# Fitting a minibinder to a Kribbella ABM domain-containing protein

The starting design is an 82-residue minibinder that lays its second helix across the helices and a strand of its target, an ABM domain-containing protein from Kribbella. A loop near its N terminus adds another foothold.

Target sequence: MGILVRAEFVVRDGVEQEFAAAVRALLGRVAEEAGTLRYDWFRGPGYVVALEEYADSAAVLAHQEHVGDVLAQVFELAELTVLQVHGEVSPELRELLDSMPMAEVFPPLG

Starting design: SGIRRLELEITEDRIVLRAEYVPRRGGRPEVLEYEGPLDDPEEAERAAEDIAERLLALAESDIERALAAGFLSYVKYRLRRR

Predicted starting complex, target first:
Amino acid sequence: MGILVRAEFVVRDGVEQEFAAAVRALLGRVAEEAGTLRYDWFRGPGYVVALEEYADSAAVLAHQEHVGDVLAQVFELAELTVLQVHGEVSPELRELLDSMPMAEVFPPLG
Amino acid sequence: SGIRRLELEITEDRIVLRAEYVPRRGGRPEVLEYEGPLDDPEEAERAAEDIAERLLALAESDIERALAAGFLSYVKYRLRRR
């Protein structure tokens, strides 16, 4: 069963172009990732939304490792304020999410 | 190993920051904590900056650096919106 992620970022005032460049870098990296099935960005009212789909927990972890340097740049340009992770998360992915205080996990309904 | 836990709790009058780092080569986990009143948000921000700085010094991967930066950014966001 796959993993679906919804994230919200509040972009800091004055750095929208730098943030957009970081997103383009993420999109370029994602193109190399077999386990990242969907990685789409949308504008919301005062924030930006990412909708992501991964084959499984291992794919999420591989993505995070692969783009860690760009993610560090993103966190200097925007605040990650919502992270909603849907699916059956592995113990290793749970451990990563325990290091992200905005993260919420939603197990499958049945 | 690595960053095991990054916690933020904000109540009506208190903030708690907690980070735990486990060395890859064994040894005791390093626990970094702050607890204080919300009426001095600059003190809480400074504590978050100190914690993030220590985590960056311990970090051995880009994702660990990202987690430390994300934690600091989120704490500042939460303090400025309360």
């Amino acid at each position: 069963m796959g993993i679906l992620v919804r994230a919200e970022f509040v972009v800091r005032d004055g750095v929208e172009q730098e943030f957009a460049a970081a997103v383009r870098a993420l999109l370029g990296r994602v193109a190399e990732e077999a386990g990242t099935l969907r990685y789409d960005w949308f504008r919301g009212p005062g924030y930006v939304v990412a909708l992501e789909e991964y084959a499984d927990s291992a794919a999420v972890l591989a993505h995070q490792e692969h783009v860690g340097d760009v993610l560090a740049q993103v966190f200097e340009l925007a605040e990650l304020t919502v992270l909603q992770v849907h699916g059956e998360v592995s113990p290793e992915l749970r451990e990563l999410l325990d290091s992200m205080p905005m993260a919420e996990v939603f197990p499958p309904l049945g | 190993s690595g960053i095991r836990r990054l916690e933020l709790e904000i109540t009506e009058d208190r903030i708690v920051l907690r980070a735990e780092y486990v060395p890859r080569r064994g040894g005791r986990p390093e626990v970094l904590e702050y607890e204080g009143p919300l009426d001095d948000p600059e003190e809480a921000e400074r504590a978050a900056e100190d914690i993030a700085e220590r985590l960056l010094a311990l970090a051995e991967s880009d994702i660990e650096r990202a987690l430390a930066a994300g934690f600091l950014s989120y704490v500042k966001y939460r303090l400025r919106r309360r």

All structures and binding outcomes here are computed predictions, with no experiment behind them.

Target residues are always called so, and all others belong to the binder. At the start of helix 2, D62 lies against target G68 and D69, and I63 meets target Q64. In the middle, A66 rests on target L71, A72 and F75, and L67 on target L96, S99 and M100. Farther along, Y74 covers target T81, P101 and M102, and Y77 meets target E79 and T81. The loop touches target E95, D98 and S99.

Each design is made from the baseline, the best design so far, and its mutations carry forward only if it improves on that baseline.

## The binding face of helix 2

Is there any binding benefit from L67E with Y77N?

Result: None. The pair is a large predicted liability. The design has no reliable pose, so its new contacts are unknown. Glutamate would put a charge against nonpolar target L96 and M100, and asparagine removes the ring lying on target E79 and T81. Either could be costly.

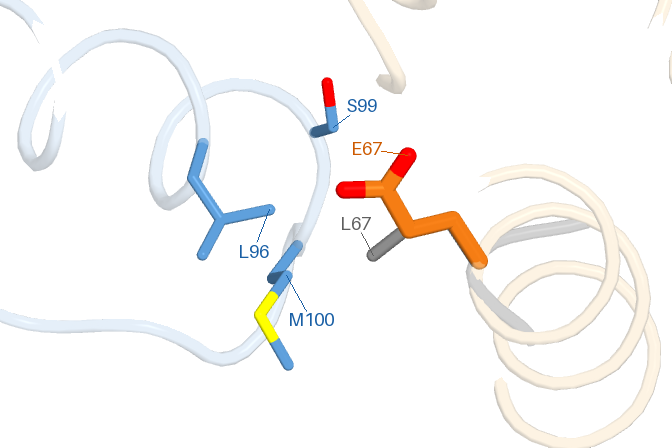
L67E laid onto the baseline pose near target L96, S99 and M100, with the old side chain gray, the new one orange and target residues blue. Only one of the repeated predictions is pictured each time, with dashes for its possible hydrogen bonds; the discussion ignores those that don't recur across predictions.

Does binding survive I63T and G70M intact?

Result: Yes, and predicted binding improves greatly. G70 only grazes target F75, whereas M70 reaches target F75, L80, M100 and M102, plausibly filling a hydrophobic hollow. T63 trades packing on target Q64 for hydrogen bonds with target E65, while the loop loses some contacts. The mutations share the credit, and both enter the baseline.

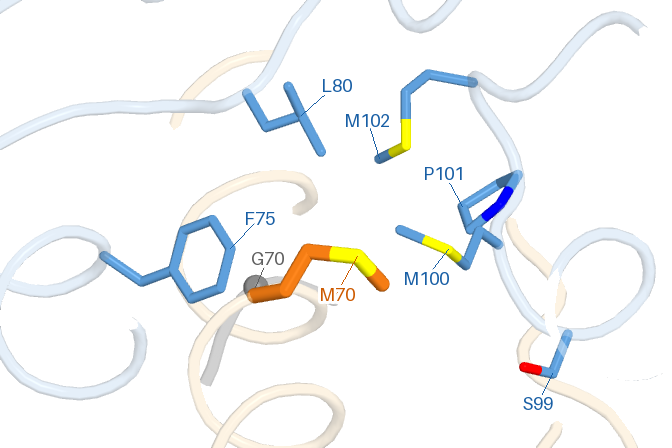
G70M among target F75, L80, M100 and M102.

Is the S73K, R81K design going to bind the target worse?

Result: Yes, far worse by prediction, with no dependable pose. In the baseline, S73 touches target F75 and hydrogen-bonds to the backbone of target F75 and A78, while R81 has no lasting contact. Lysine may be too long to sit so near that backbone.

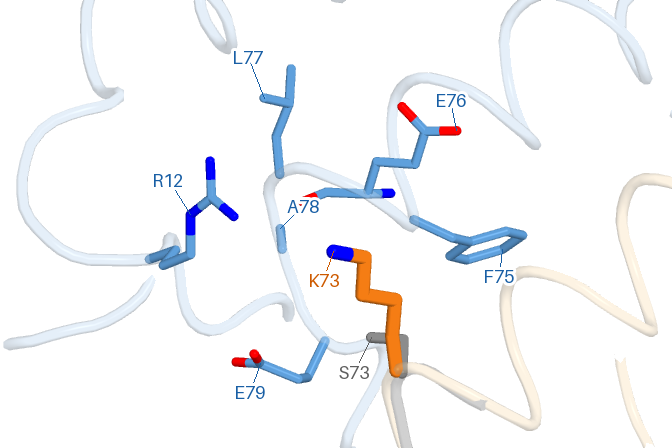
S73K laid onto the baseline pose beside target F75, A78 and E79.

Does binding gain anything from L6F, S61T and A66L?

Result: Nothing. The predicted loss is large, and the binder's placement becomes uncertain. Baseline L6 rests on target S99, S61 brushes target E65, and A66 sits against target G68. Alanine against glycine lets helices approach closely, so leucine may wedge them apart, although all three side chains grow.

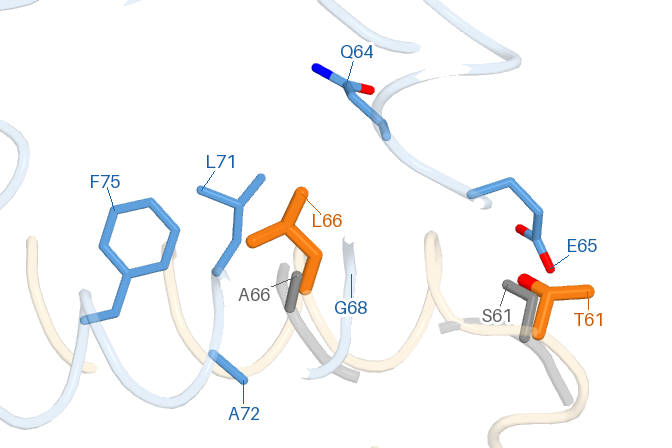
A66L and S61T near target E65, G68, L71 and A72.

Does binding come through D62Y, L67F and M70Q intact?

Result: No, it is predicted to weaken sharply, and no clear pose emerges. Glutamine would bring a polar amide into M70's nonpolar surroundings. The new rings might also crowd target G68, beside D62, and target L96 and M100, beside L67.

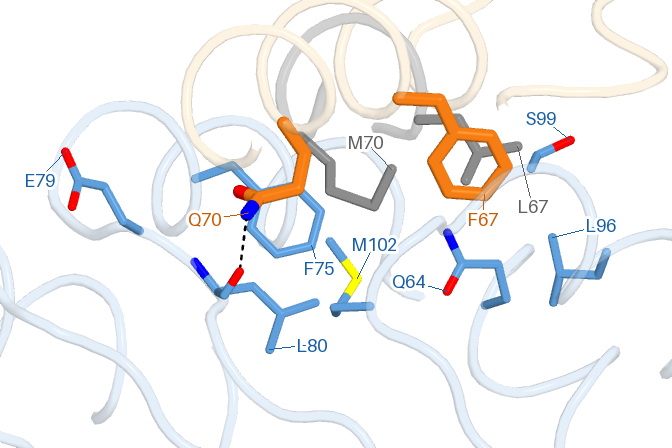
M70Q and L67F near target F75, L80, L96 and M102.

Will the T63L, M70I design bind worse?

Result: Yes, much worse in the model. L63 touches target L96 but gives up the hydrogen bonds to target E65. I70 keeps target F75 and loses target L80, M100 and M102. Being hydrophobic may not be enough here, since branched isoleucine lacks methionine's reach.

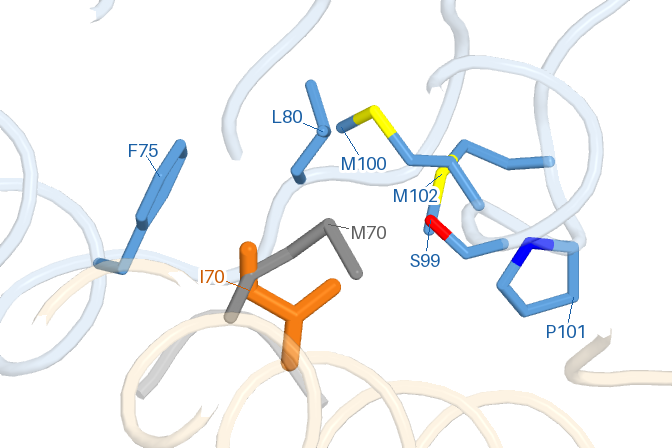
M70I beside target F75, L80, M100 and M102.

Any binding benefit from A69T and Y77R?

Result: None. They are a heavy predicted liability. Position 69 shifts from target A72 and F75 to target F75 and E76. R77 makes a salt bridge with target E79 but loses tyrosine's packing on target V10 and T81. The new charge pair apparently cannot repay the combined changes.

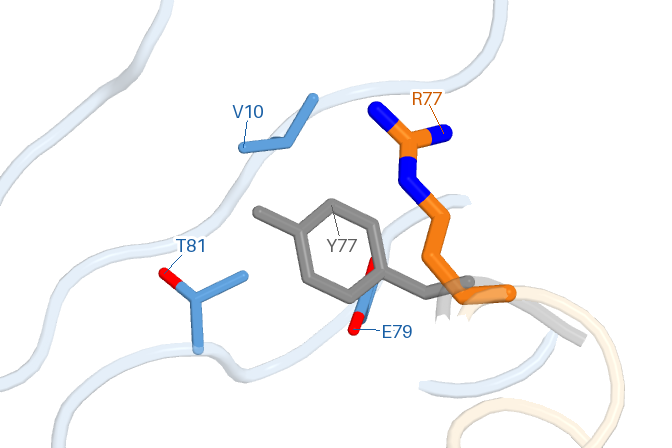
Y77R facing target V10, E79 and T81.

## The start of helix 2 and the N-terminal loop

Does binding survive S61D and S73A intact?

Result: No, modelled binding falls steeply, with no trustworthy pose. A73 cannot make serine's side-chain hydrogen bonds to the target backbone. D61, in the loop before helix 2, would put a negative charge near target E65. This design alone cannot separate those costs.

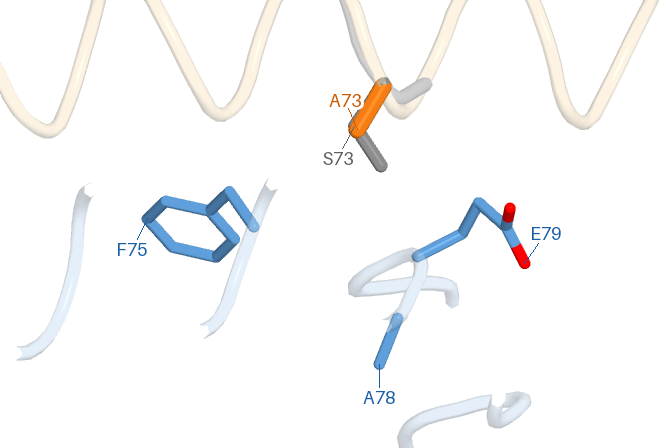
S73A laid onto the baseline pose near target F75, A78 and E79.

Is the design with L6A, R65K and A66V going to bind worse?

Result: Yes, it is expected to bind far worse, and it cannot be placed reliably. In the baseline, L6 lies on target S99 and R65 only skims target A72. Branched valine at the close approach to target G68 is a plausible culprit, though not an isolated one.

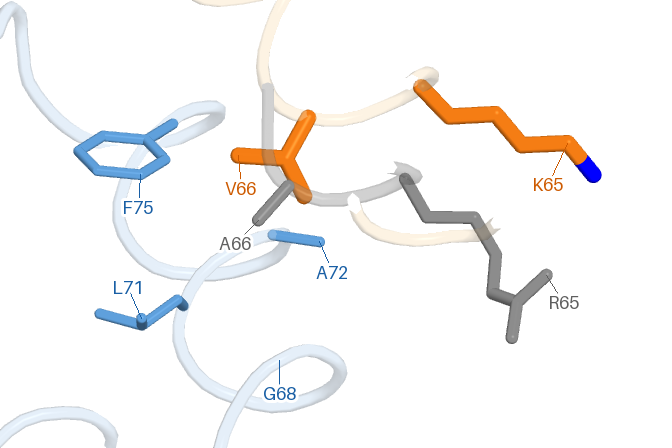
A66V and R65K near target G68, L71, A72 and F75.

Is there a binding benefit from D62N and S73A?

Result: No predicted benefit, no harm, so the baseline stays. N62 removes a negative charge near target E65 and D69 and adds a hydrogen bond to the backbone of target E65. A73 loses serine's hydrogen bonds but rests against target F75 and E79. Tolerance of S73A here points to S61D as the earlier problem, unless D62N is masking a loss.

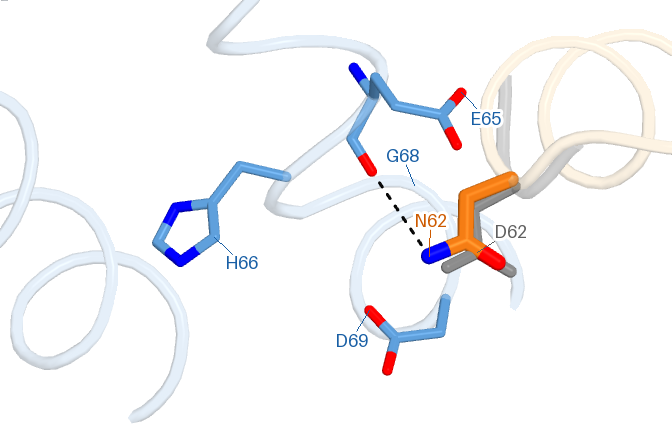
D62N beside target E65, G68 and D69.

Does binding hold up under L6A, L8V and A69K?

Result: Yes, and it is predicted to improve. K69 keeps target A72, leaves target F75 and forms a salt bridge with target E76, a natural partner for lysine. A6 gains a backbone hydrogen bond with target D98, and both A6 and V8, on the first strand, touch target P101. Smaller side chains may let this segment settle closer. All three mutations join the baseline, in which T63 now hydrogen-bonds to the backbone of target Q64.

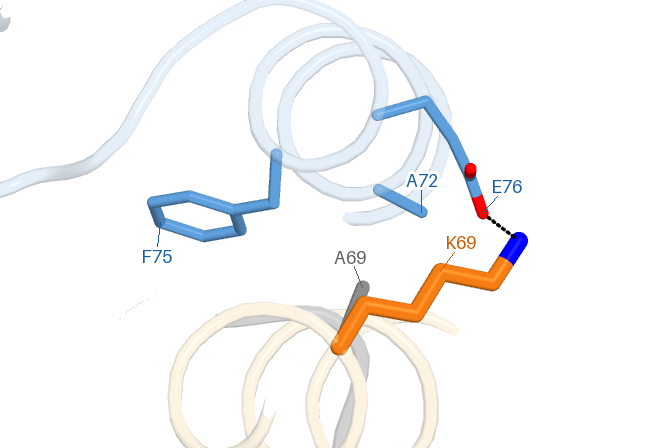
A69K near target A72, F75 and E76.

## Helix 2, from target Q64 to target P101

Will T63Y with Y74I make binding worse?

Result: Yes, far worse in the prediction, which settles on no firm pose. Tyrosine may be too bulky for T63's place beside target Q64, and isoleucine probably cannot span target T81, P101 and M102 as the Y74 ring does.

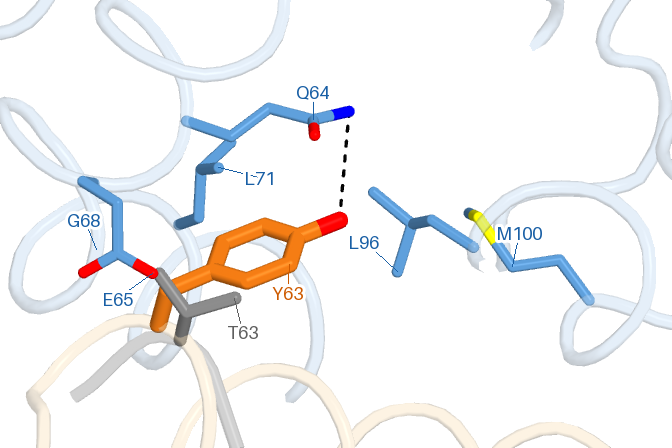
T63Y near target Q64, E65, G68 and L96.

Any binding benefit from K69W and Y74L?

Result: None. Computed binding suffers badly, and the pose is unresolved. Tryptophan cannot form the salt bridge with target E76, and leucine removes the flat ring over target P101. Both losses could matter.

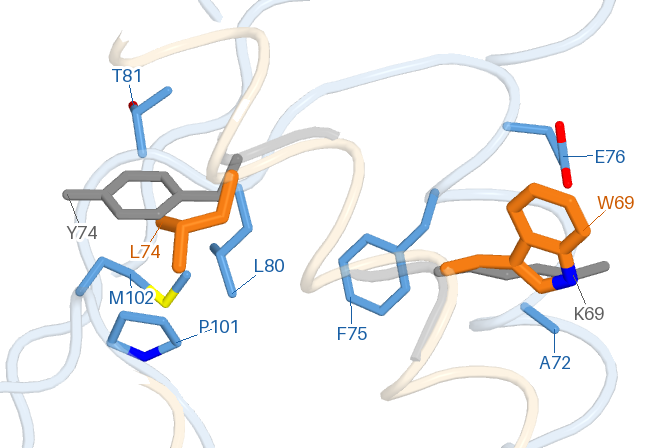
Y74L and K69W laid onto the baseline pose near target E76, T81, P101 and M102.

Does binding survive R5H and T63I intact?

Result: Yes, and modelled binding improves. Where R5 only brushes target D98, H5 makes a backbone-to-backbone hydrogen bond with it. I63 packs against target Q64 in place of threonine's hydrogen bond, while some packing is lost elsewhere, including that of L67 on target L96. Both mutations enter the baseline. Since this restores the original I63, the earlier large gain probably owes more to G70M.

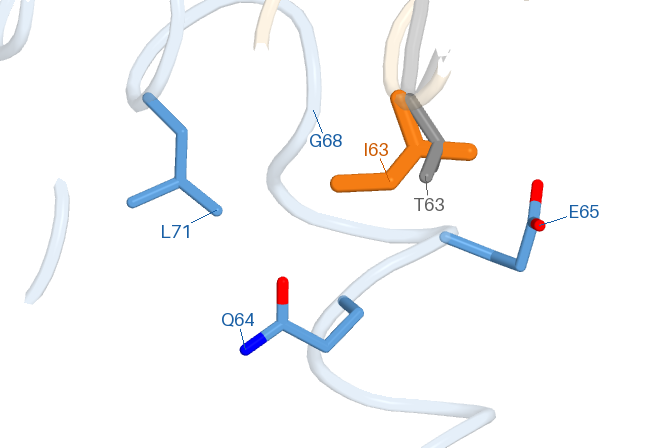
T63I beside target Q64, E65, G68 and L71.

Is the I3S, A66I, Y74F design going to bind worse?

Result: Yes, much worse by prediction. S3 loses the contact with target S99, and I66 keeps target A72 and F75 but loses target L71. F74 preserves tyrosine's packing and adds a backbone hydrogen bond to target E79. With H5 and D62 also losing contacts, the other two mutations look more suspect than the missing hydroxyl.

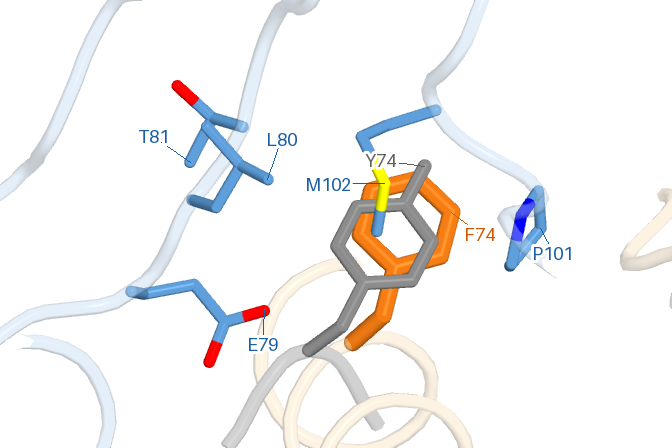
Y74F among target E79, T81, P101 and M102.

Do K69N and Y74L bring any binding benefit?

Result: None. They are a large predicted liability and leave no convincing pose. Neutral asparagine gives up the charge pairing with target E76, and leucine again replaces the ring on target T81, P101 and M102. Every design lacking that ring fares poorly, though each carries another mutation too.

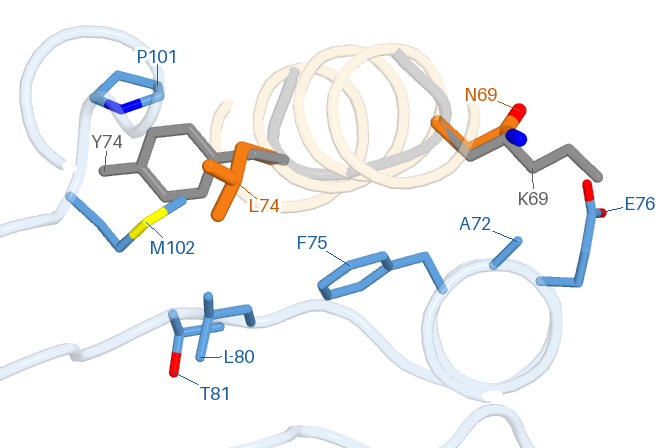
Y74L and K69N laid onto the baseline pose near target E76, T81, P101 and M102.

## The middle of helix 2 and the loop beside it

Does binding stay intact with I3K, L67F and R80A?

Result: No, it is expected to weaken greatly. K3 leaves target S99 for a salt bridge with target E95, but R4 loses its own bridge there. F67 loses leucine's packing on target M100 and only skims target S99, while M70 slips off target L80, suggesting that the ring fits poorly. A80 also forfeits the salt bridge from R80 to target E79.

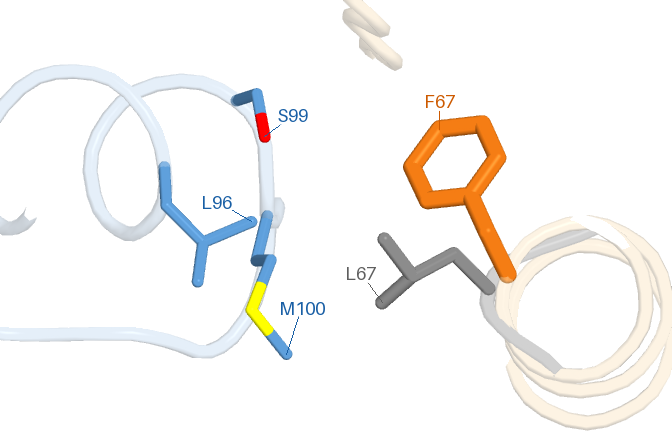
L67F near target L96, S99 and M100.

Will the H5L, A66M design bind worse?

Result: Yes, far worse in the model. L5 loses the backbone hydrogen bond to target D98, and K69 packs less well with target E76. M66 touches target L71, A72 and F75 just as alanine does, so its own contacts do not explain the drop.

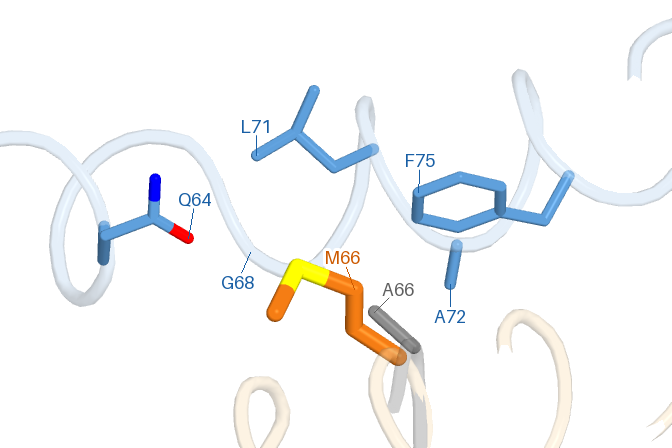
A66M against target L71, A72 and F75.

Any binding benefit from A57E, K69A and M70A?

Result: None. Together they are a predicted liability. Position 57, on helix 1, has no stable target contact before or after. A69 loses the salt bridge to target E76, and A70 reaches only target F75. The loss is milder than in many designs above, perhaps because trimming side chains sacrifices contacts without crowding the interface.

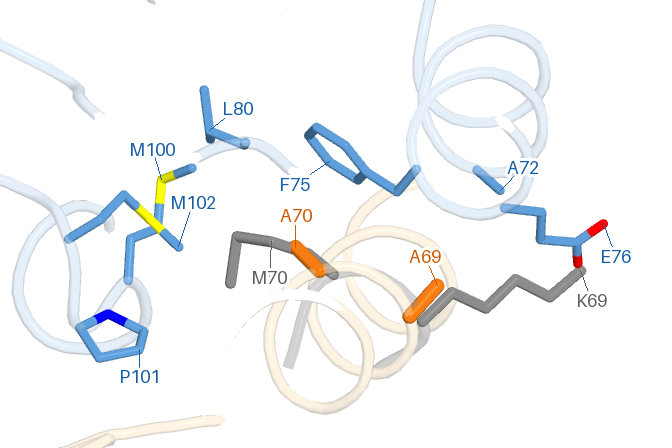
M70A and K69A near target E76, F75, L80, M100 and M102.

## The whole interface

The best design is the baseline reached with R5H and T63I. It differs from the start by R5H, L6A, L8V, A69K and G70M, and is predicted to bind far better, with a confidently modelled interface.

Final design: SGIRHAEVEITEDRIVLRAEYVPRRGGRPEVLEYEGPLDDPEEAERAAEDIAERLLALAESDIERALAKMFLSYVKYRLRRR

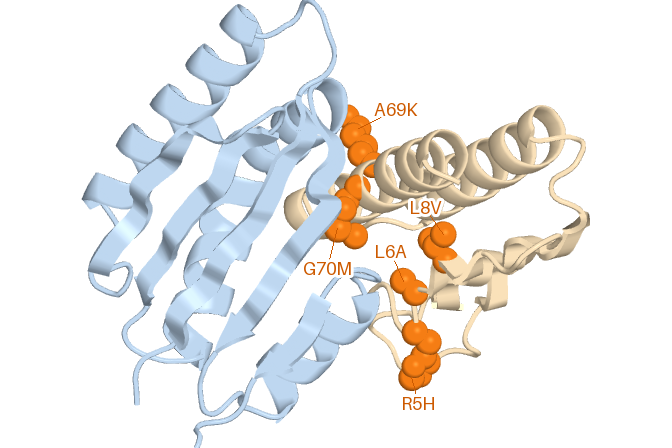
The final complex, with the target pale blue, the binder pale orange and side chains that differ from the start as orange spheres.

What does this target want? Because the mutations come in groups, the preference at each position is an inference. The predictions favor a helix with a long, flexible, nonpolar side chain at 70, where methionine reaches target F75, L80, M100 and M102. Around it they favor isoleucine at 63, a small alanine at 66, leucine at 67 against target M100, an aromatic ring at 74 over target P101, and tyrosine at 77 along the target strand.

At the edges, they favor positive charges at 69 and 80, paired with target E76 and E79, and a small residue at 73. They also favor an N-terminal loop whose backbone hydrogen-bonds to target D98, as it does with H5 and A6.

The predictions disfavor extra bulk at 66, a charge or ring at 67, a short, branched or polar residue at 70, loss of the rings at 74 and 77, and probably an added negative charge at 61, near target E65.